Minibinder design against a universal stress family protein from Desulfovibrionaceae

Target sequence: MTLSLAEPGTPGKRLTGRLCEFFIIGPWFALTTAAESKFMERILVGIDASHPFWEALDRALCLGPRIQARVSVLVVFPPNEGQGGEAGQAILRRVESEIAAAATTGATVELFVTEGRFDQAMVSAAGQLKTTLLVAAATGRDEQGGERETENLGRILAGVDCRVELVSPKRRLEPKKDGL

Starting binder sequence: QPPKKKLLSLIISEYDFNPKRFKKLAKNLVALADKSNYELILKIDPKLDPKIAKEITEIFAQAKKDHN

Here is the predicted structure of the unmutated complex.
């Protein structure tokens, strides 16, 4: 179930339907030569491993097939905590499980993992992946830490060149598993 | 020529609504959107309680007015 950062195979059979048929017959050849450069939305959603916000992931995975978008999921671990701890592995397992479930509904999903500051990683990924829609949390928790998340959002909004969807927290945000 | 605003959408569904908390959120988002040249819009799940949706919409509209 491990998702690779390598180029995933194109879903479905490459029949070169509207495109590769261009070489079949001269007249049809001229009609199909450019079609495979179709516009596709590219969604980026991030998971800050120190404060995961699952509603944004759920939204991005649900939205991707609806707008024929490729969904890139970026999990960002803080420096010096790494992904090797038990909490980090639990986050990765949940992300992989949700991606696998989304794939059964036709979603095209890529998974990336990095270390660093969440805001910087998101801005960099949006540029590199040519993101057309960034999905993020509207705000963090209701606790006193919410200002940090607002500052991160501010830096992301200033740094990306795409539209953004902010997802509000749902009633289910209380820690239900380990309490923390 | 004025630069086109990017779209910033706030999505509300199954929201645990608190008027004070939402006022703060709306104020912050309006300021952030203005600073980074976004058009801020609100999208509410039609399944949300209509009384809550109305109050959210009113608070959101007021935050935009107060910012000007």
């Amino acid at each position: 179930m491990t998702l690779s950062l390598a180029e995933p195979g194109t879903p479905g059979k490459r029949l070169t339907g509207r495109l590769c048929e261009f070489f079949i017959i001269g007249p049809w050849f001229a009609l199909t030569t450019a079609a495979e450069s179709k516009f596709m939305e590219r969604i980026l959603v991030g998971i800050d491993a120190s404060h995961p916000f699952w509603e944004a992931l759920d939204r991005a995975l649900c939205l991707g097939p609806r707008i024929q978008a490729r969904v890139s999921v970026l999990v960002v671990f803080p420096p010096n905590e790494g992904q090797g701890g038990e909490a980090g592995q639990a986050i990765l397992r949940r992300v992989e499980s949700e991606i696998a479930a989304a794939a059964t509904t036709g979603a095209t999903v890529e998974l990336f993992v990095t270390e660093g500051r969440f805001d910087q990683a998101m801005v960099s990924a949006a540029g590199q992946l040519k993101t057309t829609l960034l999905v993020a949390a509207a705000t963090g928790r209701d606790e006193q830490g919410g200002e940090r998340e607002t500052e991160n959002l501010g830096r992301i909004l200033a740094g990306v060149d795409c539209r953004v969807e902010l997802v509000s927290p749902k009633r289910r945000l209380e820690p239900k598993k380990d309490g923390l | 020529q004025p630069p086109k605003k990017k779209l910033l959408s706030l999505i509300i569904s199954e929201y645990d609504f608190n008027p004070k908390r939402f006022k703060k959120l709306a104020k912050n988002l309006v300021a952030l959107a203005d600073k980074s040249n976004y058009e801020l819009i609100l999208k509410i799940d039609p399944k949300l309680d209509p009384k809550i949706a109305k109050e959210i919409t009113e608070i959101f509209a007021q935050a935009k007015k107060d910012h000007n």

All structures and binding effects here are computed estimates, and only experiments could confirm them.

Trial 1. The edits L8I, L10A and Y15S are together strongly disfavored by the calculation. In the starting design, binder Leu8 and Leu10 on the first strand rest against target Leu166, and Leu8 also reaches target Leu157 and Val164. Binder Tyr15, in the following loop, lies against target Ser168 and Pro169. The variant has no reliably predicted binding position. Lost hydrophobic bulk is a plausible cause, but no single edit can be blamed.

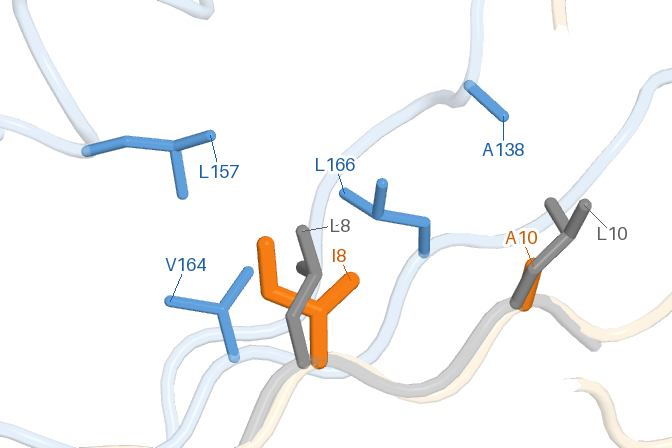
L8I and L10A near target Ala138, Leu157, Val164 and Leu166, with old side chains gray, new ones orange and target residues blue. Only one of the repeated predictions is pictured each time, with dashes for its possible hydrogen bonds; the discussion ignores those that don't recur across predictions.

Trial 2. S9R is favored by the calculation and becomes the incumbent. Like the serine, binder Arg9 forms backbone hydrogen bonds with target Val164 and Leu166 and touches target Glu165. A positive charge may suit that acidic neighbor, but these unchanged contacts do not explain the gain. Elsewhere, binder Lys24 gains a salt bridge to target Glu147, while binder Leu32 loses contact with target Leu157.

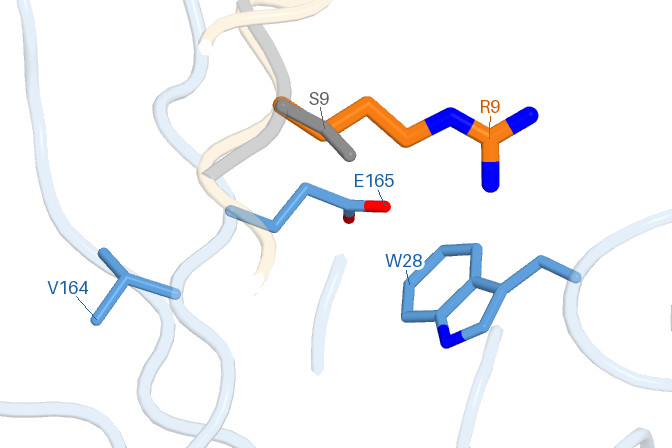
S9R with target Trp28, Val164 and Glu165.

Trial 3. With L8W, the calculation strongly disfavors the design. Binder Leu8 fits against the hydrophobic patch of target Leu157, Val164 and Leu166, whereas the tryptophan variant cannot be placed with confidence. The large, rigid ring probably does not fit while the binder strand stays paired with the target's.

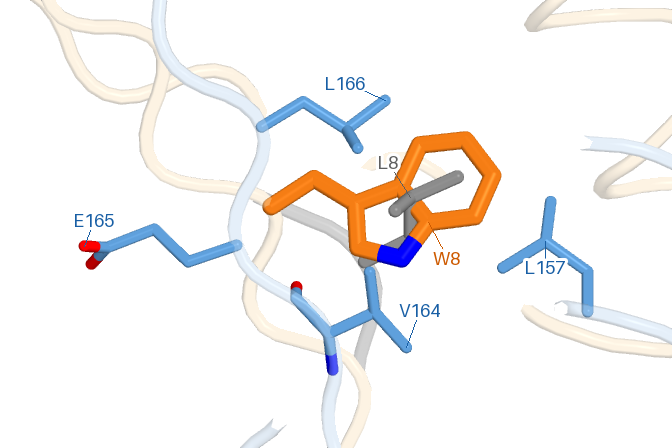
L8W laid onto the incumbent's pose, with target Leu157, Val164, Glu165 and Leu166.

Trial 4. L8I, I11L and R21Y make a combination that the calculation strongly disfavors. Binder Ile8 keeps target Leu157 and Leu166 but loses Val164. Binder Leu11 preserves the backbone hydrogen bonds while trading contact with target Glu165 for Arg59. On the binder's first helix, Tyr21 leaves target Arg141 and hydrogen bonds to the backbone of target Thr139. Poorer filling of the hydrophobic patch may contribute, though the effects cannot be separated.

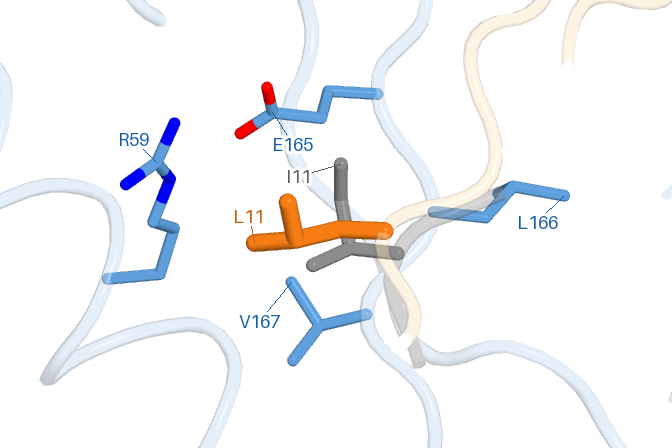
I11L with target Arg59, Glu165, Leu166 and Val167.

Trial 5. The calculation disfavors L25N. Leu25, on the binder's first helix, sits against target Ala138 and Gly140, while asparagine only grazes target Thr139 and Gly140. Binder Arg21 also loses its contacts with this target loop. A nonpolar side chain seems better suited to holding the helix against these small residues.

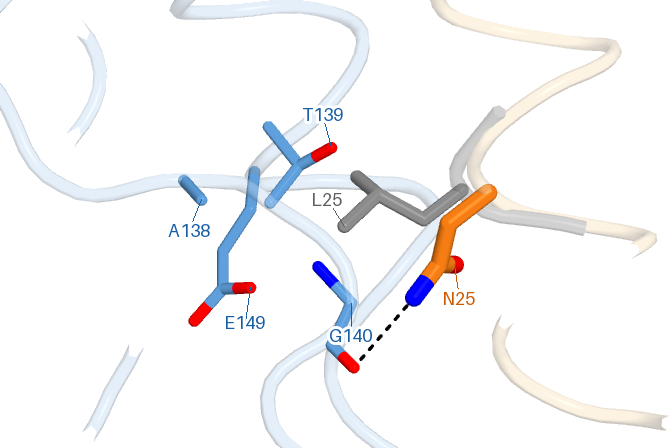
L25N with target Ala138, Thr139, Gly140 and Glu149.

Trial 6. N28D leaves the calculated outcome essentially unchanged, and the incumbent stays. Both asparagine and aspartate at this binder helix position touch target Thr150 and hydrogen bond to it. Their shapes are similar and either can accept a hydrogen bond, which likely explains the tolerance.

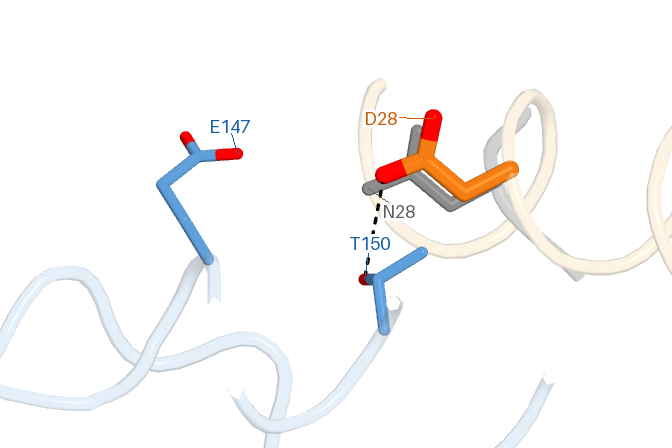
N28D with target Glu147 and Thr150.

Trial 7. L10I is disfavored by the calculation. Binder residue 10 contacts target Leu166 before and after, and the salt bridge from binder Lys24 to target Glu147 disappears. Branching nearer the backbone may fit less well in this arrangement, but the local contacts offer no clear explanation.

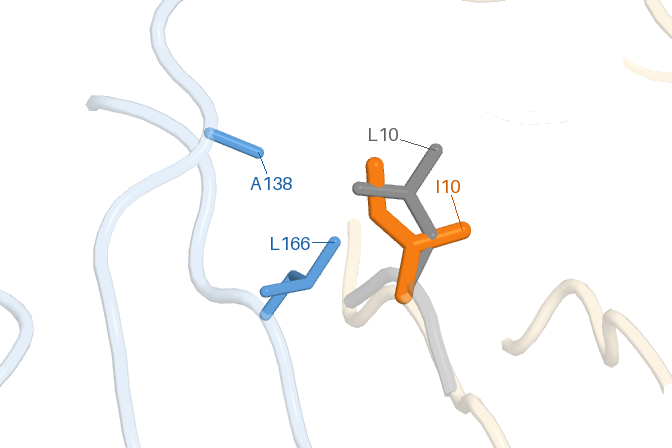
L10I with target Ala138 and Leu166.

Trial 8. The calculation favors E14D, which joins Arg9 in the new incumbent. Glu14, in the binder loop, only brushes target Pro169, Lys170 and Arg171. Asp14 makes both a backbone hydrogen bond and a salt bridge with target Arg171. Binder Asp16 also gains a backbone hydrogen bond to target Pro169 and contact with Arg171. The shorter acid appears to let the loop settle closer to this basic stretch.

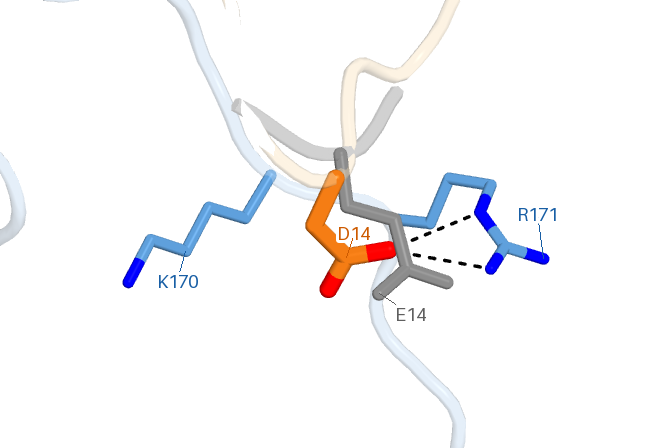
E14D with target Lys170 and Arg171.

Trial 9. Combining L8W, D14E and R21M gives a design strongly disfavored by the calculation. No dependable complex emerges. The edits replace binder Leu8 on the hydrophobic patch, Asp14 at target Arg171, and Arg21 against target Gly140 and Arg141. L8W alone had a similar effect in trial 3, and D14E undoes trial 8, so little can be learned about Met21.

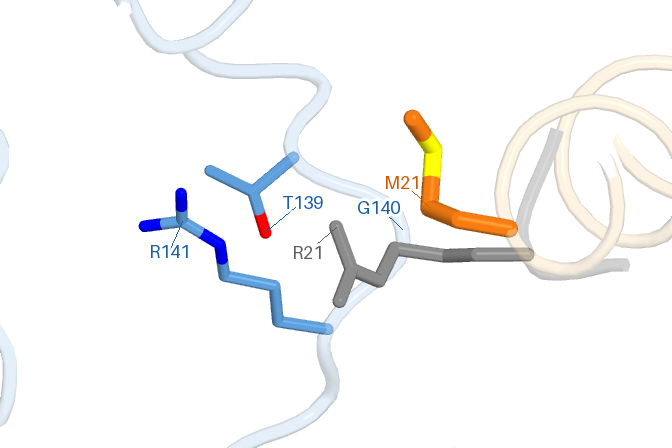
R21M laid onto the incumbent's pose, with target Thr139, Gly140 and Arg141.

Trial 10. R9L, L10I and S36F are jointly favored by the calculation, and all are carried forward with Asp14. The binder strand slides by one residue along the target. Binder Leu7 now occupies the hydrophobic patch, and Leu8 takes over the backbone pairing with target Val164 and Leu166. Binder Leu9 rests on target Leu166, giving up the salt bridge that Arg9 had come to make with target Glu165. Binder Ile10, previously touching only target Leu166, adds contact with Glu165 and backbone hydrogen bonds to Leu166 and Ser168. This different role may explain the contrast with trial 7.

On the binder helix, Ser36 touched only target Leu157, whereas Phe36 also covers Gly154 and Ala158, whose small size leaves room for a ring. Either the new strand alignment or the added packing could supply the gain.

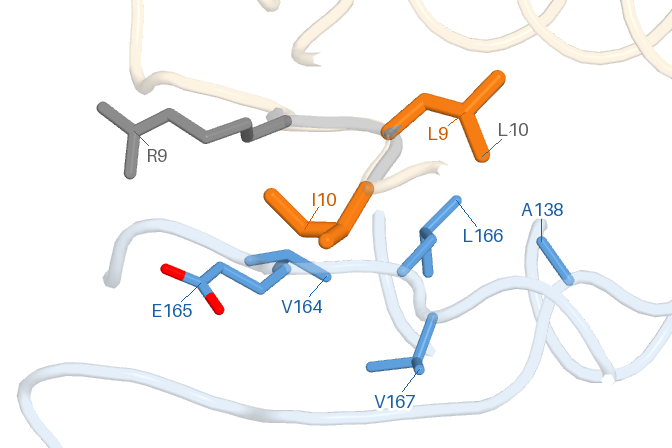
R9L and L10I with target Ala138, Val164, Glu165, Leu166 and Val167.

Trial 11. L29K is an edit the calculation disfavors. Leu29 on the binder helix contacts target Leu166. Lysine keeps that contact, reaches target Leu153 and hydrogen bonds to the backbone of target Ala138, but the binder shifts and the start of its strand returns to the earlier alignment. The cost of placing a charge among leucines probably outweighs the added contacts.

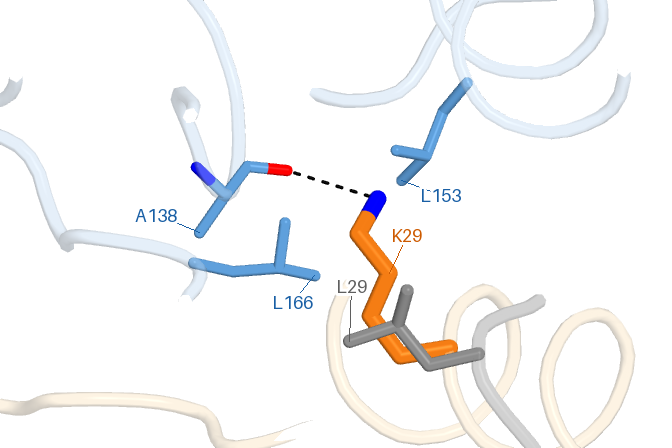
L29K with target Ala138, Leu153 and Leu166.

Trial 12. For D16T, the calculation is strongly unfavorable. Asp16 in the binder loop forms a salt bridge with target Arg141, makes a backbone hydrogen bond with Pro169 and touches Arg171. Threonine only skims target Arg171 and Leu173, and binder Asp14 loses its backbone bond to Arg171. A negative charge between the target arginines seems to anchor the loop.

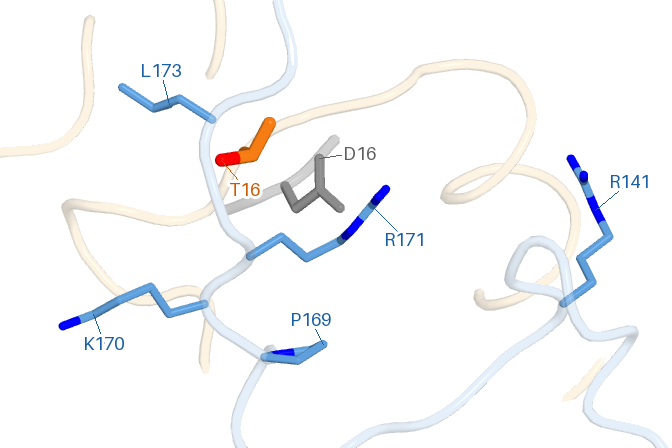
D16T with target Arg141, Pro169, Lys170, Arg171 and Leu173.

Trial 13. The calculation strongly disfavors I12P. Ile12, just past the binder strand, hydrogen bonds through its backbone to target Ser168 and lies against Ser168 and Lys170. Proline retains only the Lys170 contact, and binder Arg21 moves off target Gly140 and Arg141. Proline lacks an amide hydrogen and restricts the backbone, either of which could disrupt this junction.

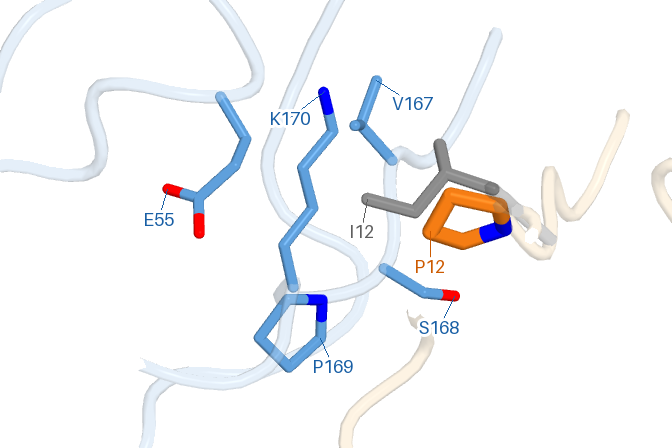
I12P with target Glu55, Val167, Ser168, Pro169 and Lys170.

Trial 14. L7F, R21I and L29M, made together, are strongly disfavored by the calculation. Binder Leu7 contacted target Leu157, Val164 and Leu166, but Phe7 hardly reaches even Val164. Binder Ile21 exchanges target Gly140 and Arg141 for Asp142, and binder Met29 exchanges target Leu166 for Leu153. The binder shifts, and its Asp16 loses the salt bridge to target Arg141. As in trial 3, an aromatic ring may fit the patch poorly, though this edit is not isolated.

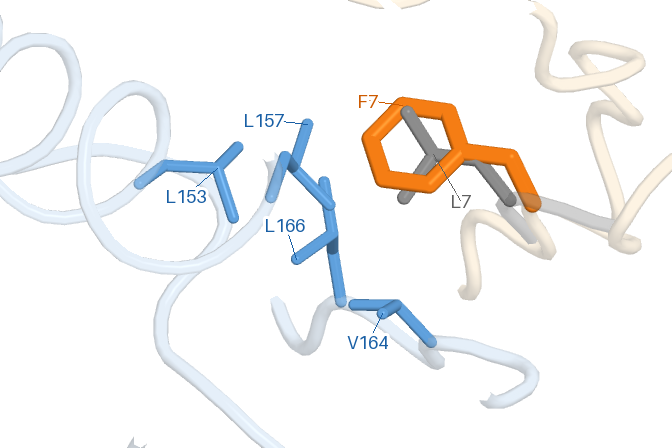
L7F with target Leu153, Leu157, Val164 and Leu166.

Trial 15. The calculation is indifferent to K6P, so the incumbent keeps Lys6. Proline, near the start of the binder strand, preserves the backbone hydrogen bond to target Val164 and adds contact with target Arg163. That bond presumably uses the binder's carbonyl oxygen, which proline still provides.

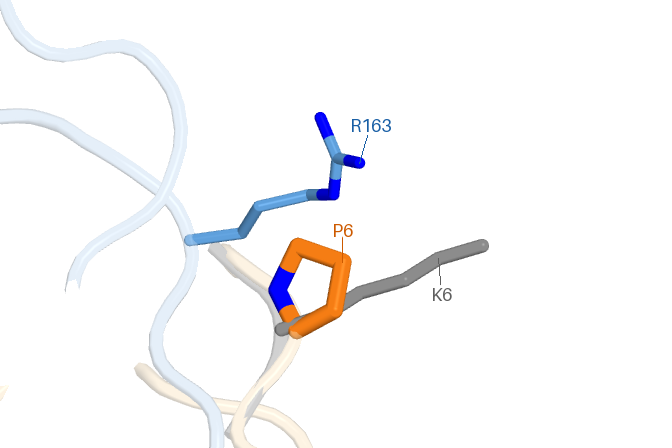
K6P with target Arg163.

Trial 16. The set D14F, L32F and Y38F is strongly disfavored by the calculation. In the incumbent, binder Asp14 lies along target Lys170 and Arg171, and binder Leu32 meets target Leu153, Gly154 and Leu157. Tyr38, on the binder's second strand, hydrogen bonds to the backbone of target Leu157. The variant's placement is too uncertain to assign contacts. Lost charge, crowding at the helix and the missing hydroxyl are all possible causes.

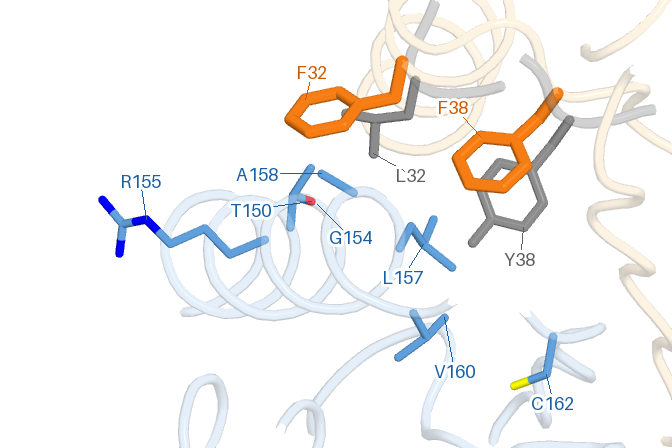
L32F and Y38F near target Thr150, Gly154, Leu157, Ala158 and Val160.

Trial 17. Y38M is disfavored by the calculation. Binder Met38 still touches target Leu157 but cannot replace the tyrosine's hydrogen bond to its backbone. Farther away, the salt bridge between binder Asp16 and target Arg141 is lost too. Tyrosine's combination of ring and hydroxyl likely helps position the binder.

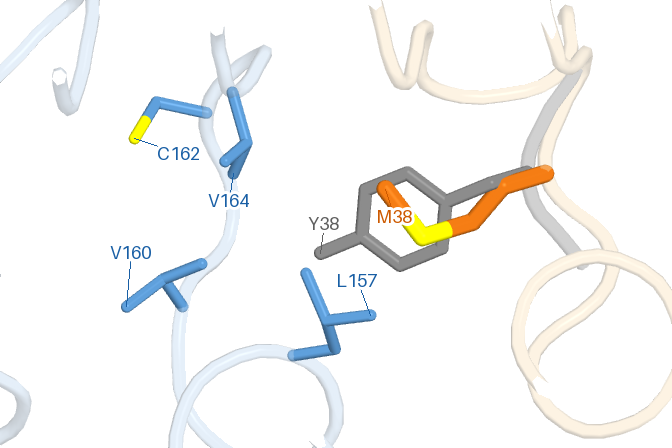
Y38M with target Leu157, Val160, Cys162 and Val164.

The best design overall is the incumbent from trial 10. It carries S9L, L10I, E14D and S36F relative to the start, and the calculation strongly favors it over that design, with a confidently predicted interface.

Final binder sequence: QPPKKKLLLIIISDYDFNPKRFKKLAKNLVALADKFNYELILKIDPKLDPKIAKEITEIFAQAKKDHN

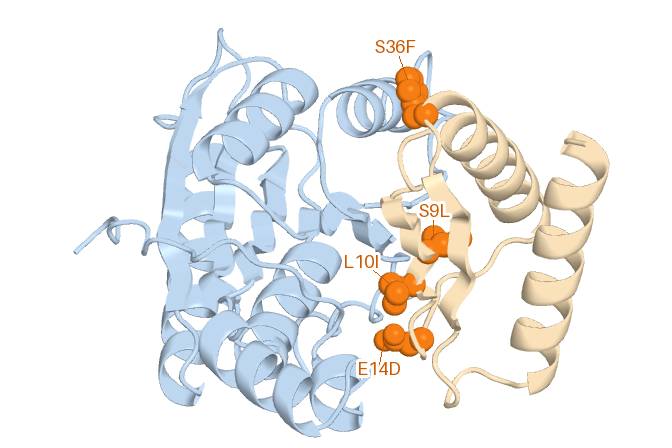
The final complex, with the target pale blue, the binder pale orange and side chains that differ from the start as orange spheres.

The predictions favor a binder strand that pairs its backbone with target Val164 through Ser168 and places leucine on the patch of target Leu157, Val164 and Leu166. In the final alignment, binder Leu7 fills that role, Leu9 adds packing, and Lys6, Leu8 and Ile10 supply the pairing. The loop that follows does best with a backbone free to hydrogen bond at binder position 12 and aspartates at 14 and 16, facing target Arg141, Lys170 and Arg171.

On the binder helix, the favored design presents hydrophobic Leu25, Leu29, Leu32 and Phe36, with Tyr38 nearby hydrogen bonding to the backbone of target Leu157. Binder position 28 accepts asparagine or aspartate, and position 6 tolerates proline. The predictions argue against large aromatics on the strand's hydrophobic patch, polar or charged replacements at binder positions 25 and 29, proline at 12, and losing the acid at 16 or the tyrosine at 38.